Client: Which surface of the target does this binder cover?

Consultant: It lies along an exposed strand edge of endoribonuclease YbeY from Clostridia and spreads over the helices on either side. Every structure here is predicted, and every verdict on binding is inferred from those structures, with nothing measured.

Client: The target sequence is: MRSFIRAAIIETLSYEQFPDECEISVTLTDNAGIKALNSQYRGKDKETDVLSFPLIDGEYTDDDLVDGCLPVGDIVISLEKAREQATELGHGINEEVAFLCVHSTLHLLGYDHETSPEDEQDMFFRQNEIMKKFRKQDRK

The starting minibinder, 87 residues long, is: NPAAALPLALAPLAARGRVLARESMRIRRDEDGELRVVRAVVVLHPSLADYGVEFDEEDDVEEEVERGPAALVANFLRRARRALRRR

Modelled complex:
């Protein structure tokens, strides 16, 4: 699992040509855990597959660095939901979690798909290109 | 202090015992310009085993591994005190 998470995040940062040393976290929880967060922060009393908690607003300055490292943000994934989606899509849970990490890392970098059709097309194009490169990597 | 902070936003997860695993990664470019994880802090809950996933340690990365519910709670409380900017 960990190699999939790391490769997904690194591929996203590489595709985006992210220039600075950074810190990103991934937290794996269940449907009950992510539902509680979704209710508290989005006002939606239901589970979801992933939530993103950015620490930057898409743009940052040197003042945002902590000891030369940018705290980019946090990703929270429901393993219950990821397992269900992996089964429905006919692939492994590791690949599903990797996909959610690519999607969420783009959100942490300031991309959004709910703002306009143009923004949706841009974000999903990037996501698809990143996943193509990720899938070409040999991993176990 | 380079240790990754848990945002206050995620503290309710820890308080409810809902963290199955957490990995905080420090990522930088190496001498060849390739991005690598150079440090990780990993927190594991025993219930992760119920999901049939391997959350193995990586040999080429400096990492701290903490296990058990008490380690999870202590880790979150220490990191949460370094409150981050509000979103």
């Amino acid at each position: 699992m960990r190699s999939f998470i790391r490769a997904a995040i690194i591929e996203t940062l590489s595709y985006e040509q992210f220039p600075d040393e950074c810190e990103i976290s991934v937290t794996l929880t269940d449907n009950a855990g992510i539902k509680a967060l979704n209710s508290q922060y989005r006002g939606k009393d239901k589970e979801t597959d992933v939530l993103s908690f950015p620490l930057i607003d898409g743009e940052y300055t040197d003042d945002d660095l902590v000891d030369g490292c940018l705290p980019v943000g946090d990703i929270v994934i429901s393993l219950e939901k990821a397992r269900e989606q992996a089964t429905e899509l006919g692939h492994g849970i590791n690949e599903e979690v990797a996909f959610l990490c690519v999607h969420s890392t783009l959100h942490l970098l300031g991309y959004d798909h709910e703002t306009s059709p143009e923004d949706e097309q841009d974000m999903f194009f990037r996501q698809n290109e990143i996943m193509k490169k990720f899938r070409k990597q040999d991993r176990k | 202090n380079p240790a990754a902070a848990l945002p206050l936003a995620l503290a309710p997860l820890a308080a409810r015992g809902r963290v199955l695993a957490r990995e905080s990664m420090r990522i930088r470019r190496d001498e060849d310009g390739e991005l690598r994880v150079v440090r990780a802090v990993v927190v594991l809950h025993p219930s992760l085993a119920d999901y049939g996933v391997e959350f193995d340690e990586e040999d080429d990365v400096e990492e701290e591994v903490e296990r058990g519910p008490a380690a999870l709670v202590a880790n979150f409380l220490r990191r949460a005190r370094r409150a981050l900017r509000r979103r």

That is our first incumbent, the design to beat. Assuming the L20A+A40L variant were built, would it bind the target better?

Consultant: Probably not; it is predicted to fall short. Binder Leu20, in the first strand, pairs its backbone with target Leu28 and nestles against target Leu28, Thr29 and Leu79. Alanine keeps only the contacts with the first of these, and the pose shifts. Binder position 40, in the second strand, just grazes the target either way. The shorter side chain at 20 is the likelier cause, though this round cannot separate the swaps.

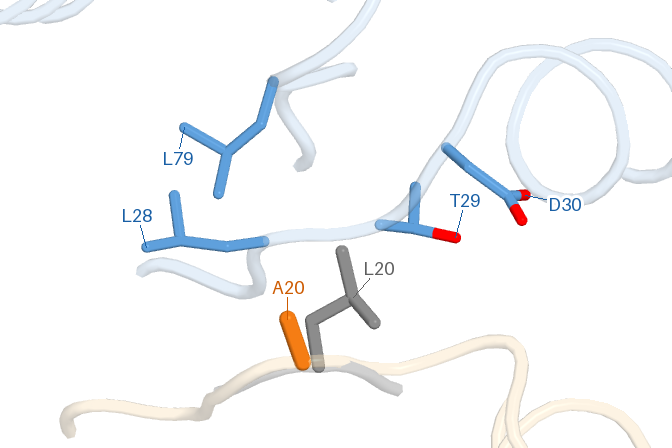
L20A, with the old side chain gray, the new one orange, and target Leu28, Thr29, Asp30 and Leu79 blue. Each close-up shows one of several predicted models, with close polar atoms joined by dashes; the discussion ignores those that don't recur across predictions.

Client: True or false: A9K+R36G would boost affinity.

Consultant: False; predicted affinity stays level. In the binder's first helix, Lys9 meets target Tyr41 and Phe53 as alanine does, keeping the backbone hydrogen bond to that tyrosine. Binder position 36, in the second strand, only brushes target Ile10 with or without a side chain. Ties leave the incumbent in place.

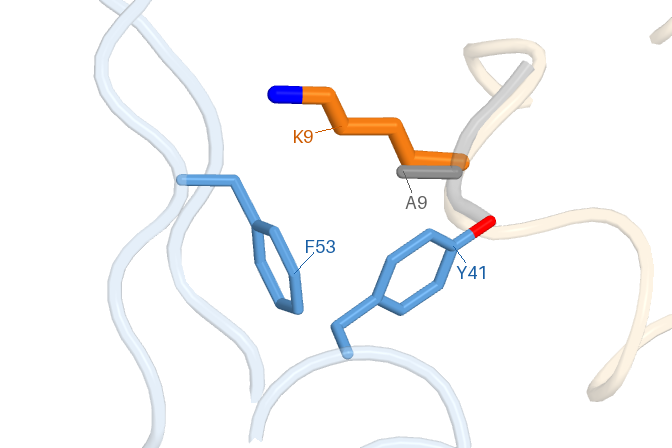
A9K beside target Tyr41 and Phe53.

Client: Should I prioritize R22H when choosing which binders to make?

Consultant: No particular reason; computed binding is about unchanged. Binder Arg22, in the first strand, hydrogen-bonds to target Ser25 and Thr27 and forms a salt bridge with target Asp74. The shorter, mostly neutral histidine keeps only the bond to the threonine, suggesting that this bridge is dispensable.

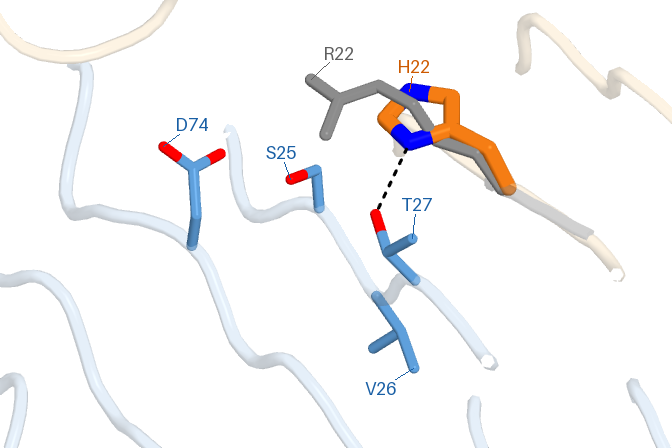
R22H with target Ser25, Val26, Thr27 and Asp74.

Client: If A21Y+I27P were built, would it beat the incumbent?

Consultant: Probably not; weaker binding is expected. Both swaps lie in the binder's first strand. Tyr21 stays paired with target Leu28 and also reaches target Arg2. Binder Pro27 touches target Ile10, Leu13 and Cys22 but loses isoleucine's backbone hydrogen bond to that cysteine, and the pose moves. Proline has no amide hydrogen to donate, so disrupted strand pairing is plausible, although the tyrosine may contribute.

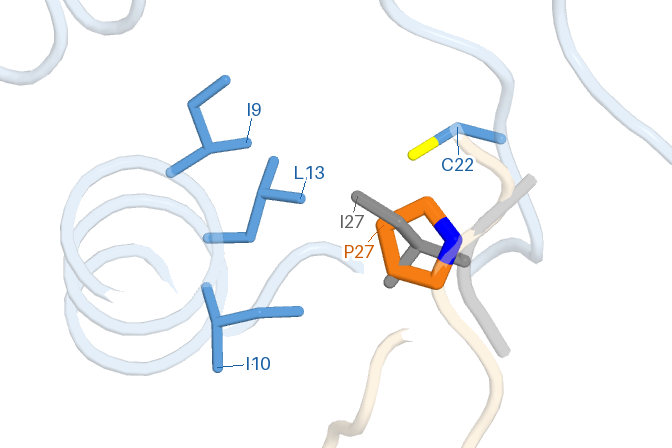
I27P among target Ile9, Ile10, Leu13 and Cys22.

Client: True or false: L8Y would raise affinity.

Consultant: False; modelled affinity holds level. Binder Leu8, in the first helix, has no lasting contact with the target, and tyrosine merely skims target Tyr41. The ring apparently finds little to grip.

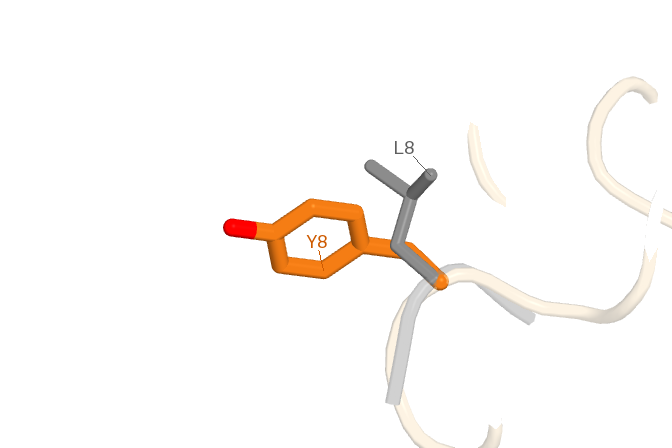
L8Y, with no target residue near enough to draw.

Client: Does L8R+L20N deserve priority?

Consultant: No, deprioritize it; predicted binding falls. Binder Arg8 remains clear of the target. Binder Asn20 keeps its backbone pairing and touches target Leu28 and Leu79, but loses target Thr29 as the pose shifts. A polar amide probably suits those leucines poorly, though neither swap is isolated here.

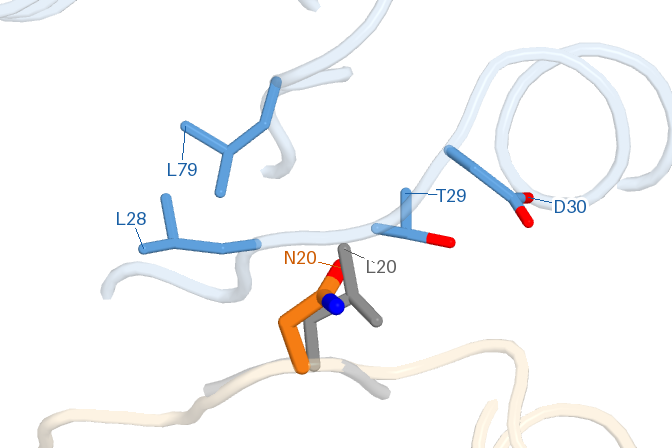
L20N with target Leu28, Thr29, Asp30 and Leu79.

Client: Would M25S+R87K, once built, outdo the incumbent?

Consultant: Probably not; they are predicted to be even. The pose shifts, yet binder Ser25, in the first strand, retains methionine's backbone pairing with target Ile24, a bond that needs no particular side chain. Binder position 87, at the chain's end, makes no sustained contact in either form.

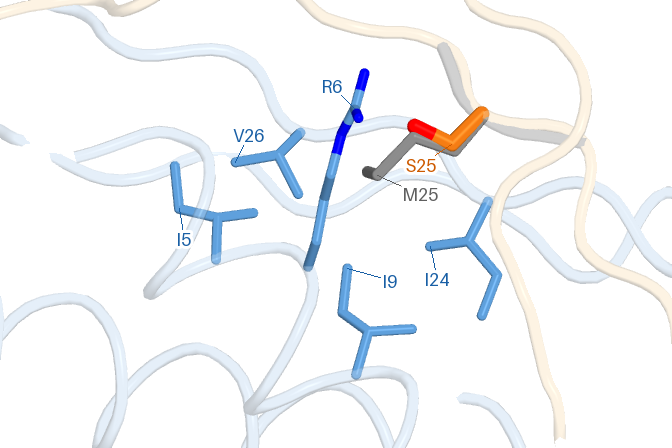
M25S with target Ile5, Arg6, Ile9, Ile24 and Val26.

Client: True or false: A9Q+Y51R would strengthen binding.

Consultant: False; computed affinity stays level. Binder Gln9 preserves alanine's contacts. In the binder's second helix, Tyr51 rests against target Leu79, Glu80 and Arg83, whereas arginine makes a salt bridge with target Asp30 and a backbone hydrogen bond to target Arg83. The polar gains may offset the lost packing.

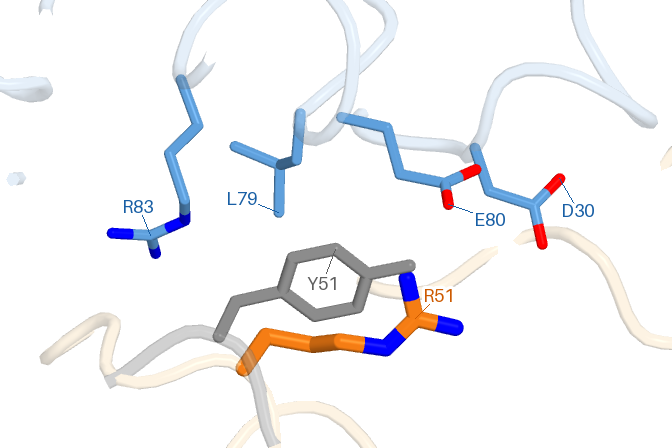
Y51R with target Asp30, Leu79, Glu80 and Arg83.

Client: Should I prioritize P12R?

Consultant: Yes; predicted binding rises, and this becomes the incumbent. Binder position 12, in the first helix, only grazes target Gln40 before and after, so its own contacts don't explain the gain. Nearby, target Tyr41 trades its bond to the backbone of binder Ala9 for bonds to binder Ala5 and Leu6. Removing a proline may let the helix settle differently.

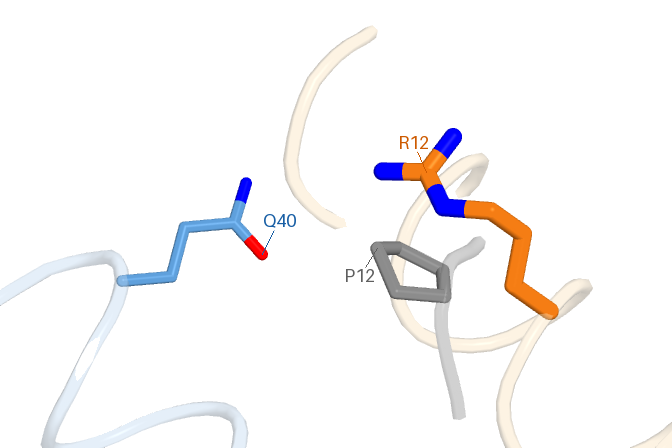
P12R near target Gln40.

Client: Assuming R29Y+D50E were added to that new incumbent, would it bind better?

Consultant: Probably not; a tie is expected. Binder Tyr29, in the first strand, keeps arginine's hydrogen bond to the backbone of target Phe18 and adds contact with target Pro19. Binder position 50, in the second helix, stays acidic and scarcely reaches target Arg83. Both replacements seem to do much the same job as the originals.

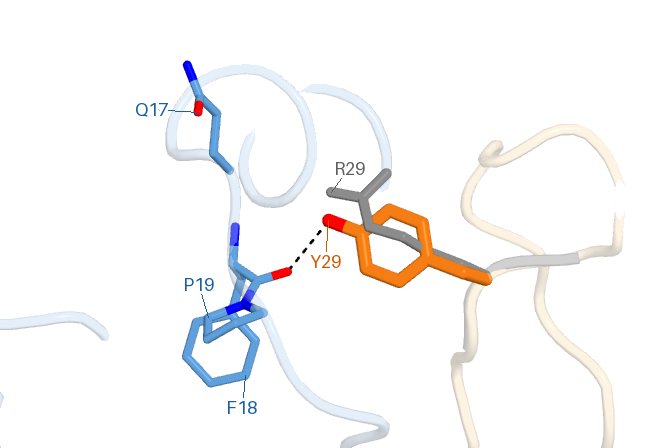
R29Y beside target Gln17, Phe18 and Pro19.

Client: True or false: P7N would boost affinity.

Consultant: True; predicted affinity goes up, and P7N joins P12R in the incumbent. At this stage neither proline nor asparagine at binder position 7 holds a contact with the target, so the contacts leave the result unexplained. Another proline leaves the first helix, which could affect its shape or flexibility.

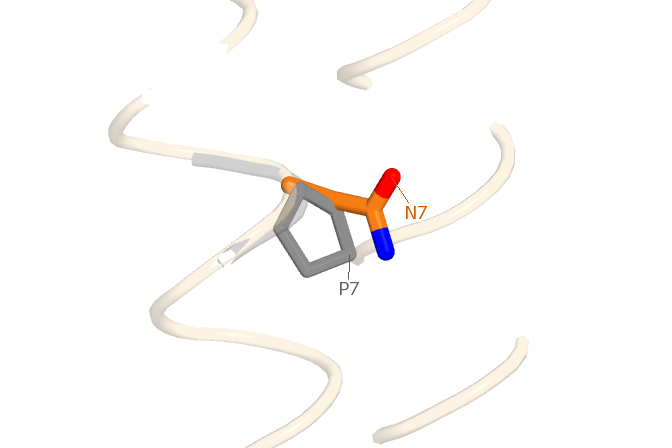
P7N, with no target residue close enough to show.

Client: Should R26N+F55Y move up my list?

Consultant: No particular reason; modelled binding is much the same. In the binder's first strand, Asn26 gives up arginine's salt bridge with target Glu21. In a binder loop, Tyr55 keeps phenylalanine's contacts with target Met1 and Arg2 and adds a backbone hydrogen bond to the latter, but loses target Leu28. These effects may be small or may cancel.

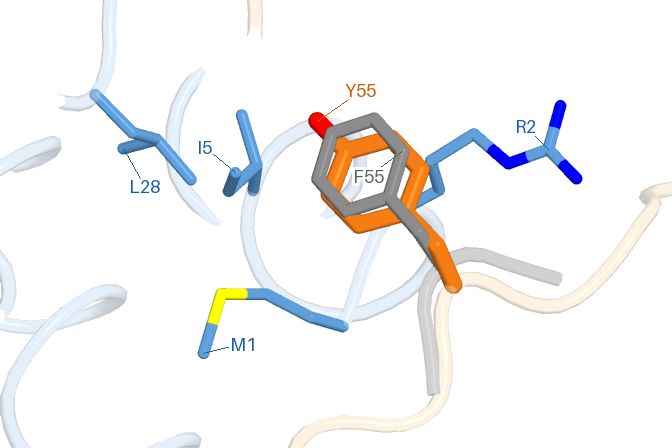
F55Y with target Met1, Arg2, Ile5 and Leu28.

Client: If L20A were built as the only new swap, would it beat the incumbent?

Consultant: Probably not; it is computed to bind less well. Binder Ala20 again stays paired with target Leu28 while losing target Thr29 and Leu79, and binder Tyr51 loses target Glu80 and Arg83. This round isolates the swap, supporting the inference that leucine's nonpolar bulk matters beyond its backbone bond.

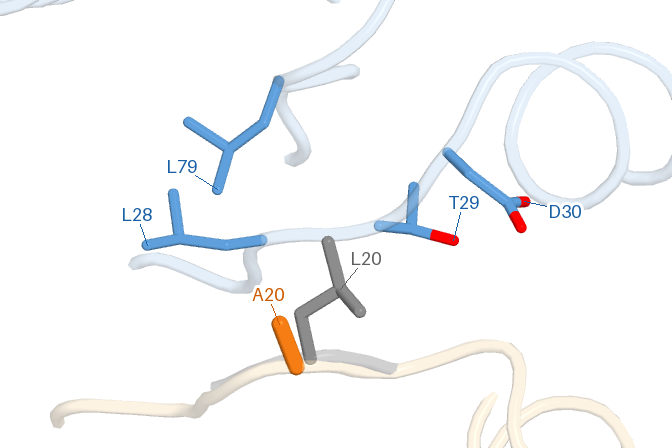
L20A beside target Leu28, Thr29, Asp30 and Leu79.

Client: True or false: L13P would improve affinity.

Consultant: False; predicted affinity drops sharply. Binder Leu13 seats the first helix against target Gly33 and Leu37, and proline holds neither. The pose shifts, binder Leu6 loses its bond to target Tyr41, and binder Arg18 loses its salt bridge with target Asp30. Proline probably both removes a hydrophobic anchor and distorts the helix.

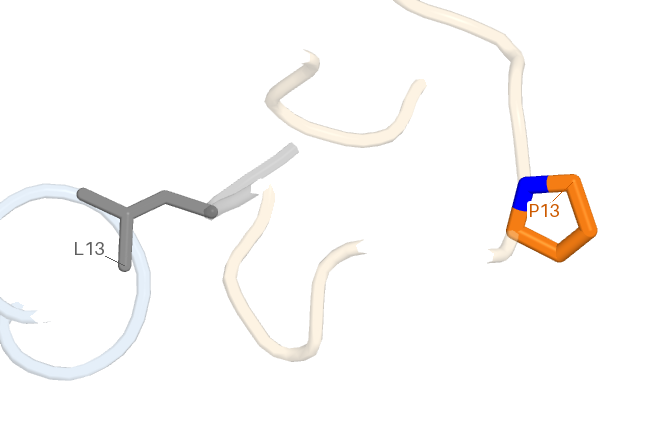
L13P, with the old binder laid onto the new pose and no target residue near enough to draw.

Client: Is R18F worth prioritizing?

Consultant: Not especially; expected binding is about unchanged. Binder Arg18, in the loop before the first strand, makes a backbone hydrogen bond to target Thr29, bridges to target Asp30 and lies against target Ala32 and Gly33. Phenylalanine keeps everything except the salt bridge, so the charge appears optional.

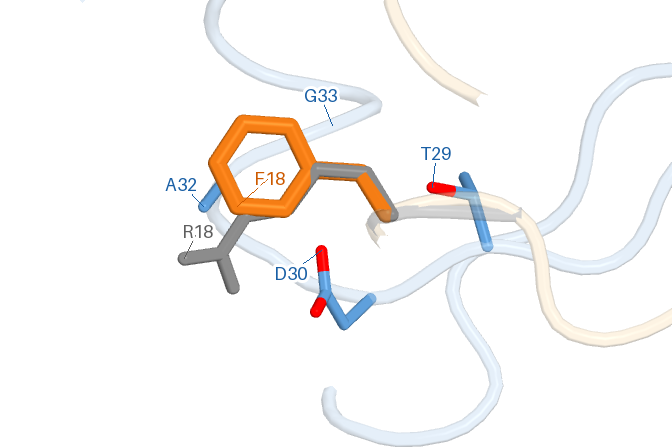
R18F with target Thr29, Asp30, Ala32 and Gly33.

Client: And would an R18K variant beat the incumbent?

Consultant: Probably not; the prediction has them even. Binder Lys18 keeps the backbone bond and salt bridge but loses target Ala32 and Gly33. Either charge pairing or packing may suffice here, alongside the backbone bond that all three residues share.

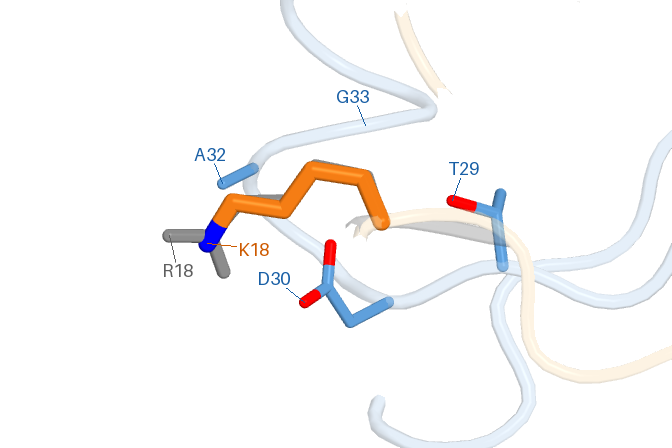
R18K with target Thr29, Asp30, Ala32 and Gly33.

Client: True or false: R22H+D56A would increase affinity.

Consultant: True; computed affinity goes up, and both swaps enter the incumbent. Binder His22 hydrogen-bonds to target Thr27, replacing arginine's bond to target Ser25. In a binder loop, Ala56 touches target Met1, replacing aspartate's backbone bond to target Arg2. Binder Ile27 and Leu35 also gain contact with target Ile10. R22H alone ties on the starting design, which hints at D56A, but the background differs, so neither swap can take sole credit.

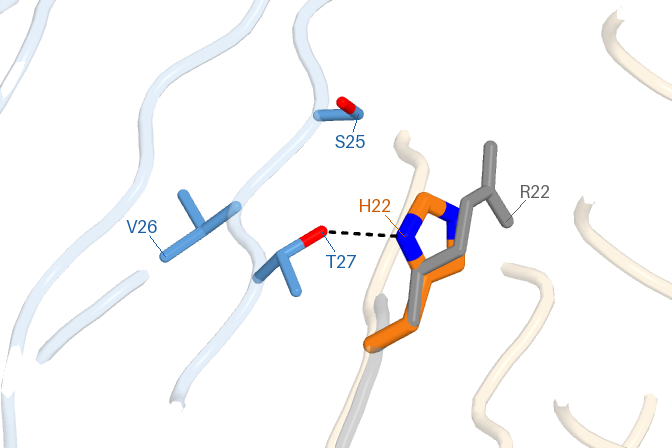
R22H beside target Ser25, Val26 and Thr27.

Client: Which design comes out best overall?

Consultant: The one carrying P7N+P12R+R22H+D56A. It is predicted to bind far better than the start, with a confidently modelled interface. Its sequence is: NPAAALNLALARLAARGRVLAHESMRIRRDEDGELRVVRAVVVLHPSLADYGVEFAEEDDVEEEVERGPAALVANFLRRARRALRRR

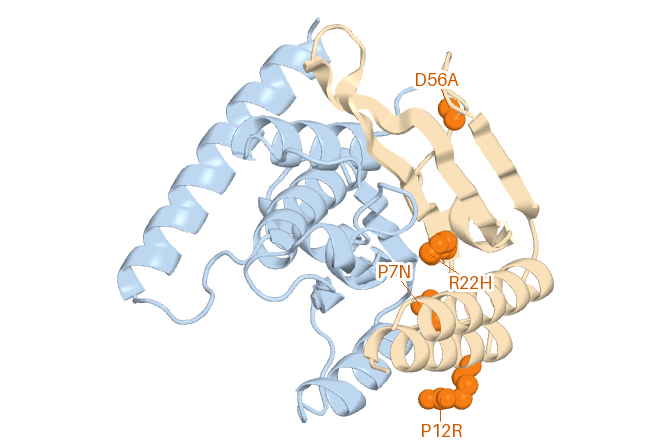
The whole final complex, with the target pale blue, the binder pale orange and side chains that differ from the start as orange spheres.

Client: So what does this target want from a binder?

Consultant: The predictions favor a paired strand flanked by nonpolar anchors. Binder positions 20, 21, 23, 25 and 27 bond to the backbone of target Leu28, Val26, Ile24 and Cys22. The best-supported side chains are binder Leu13, against target Gly33 and Leu37, and binder Leu20, against target Leu28, Thr29 and Leu79.

The final model also sets binder Leu6 against target Tyr41 and Phe53, and binder Ile27, Leu35 and Val37 around target Ile10. Acidic binder Glu23, Glu58 and Glu63 meet target Arg6, while basic binder Arg28, Arg79 and Arg82 meet the acidic patch of target Glu21, Glu23 and Asp74. No round tests these individually.

Binder positions 8, 9, 18, 25 and 51 appear more tolerant. The predictions favor replacing the first helix's prolines with Asn7 and Arg12, and combining binder His22 with Ala56. They argue against a small or polar residue at binder position 20, against the A21Y+I27P combination in the pairing strand, and most strongly against proline at binder position 13.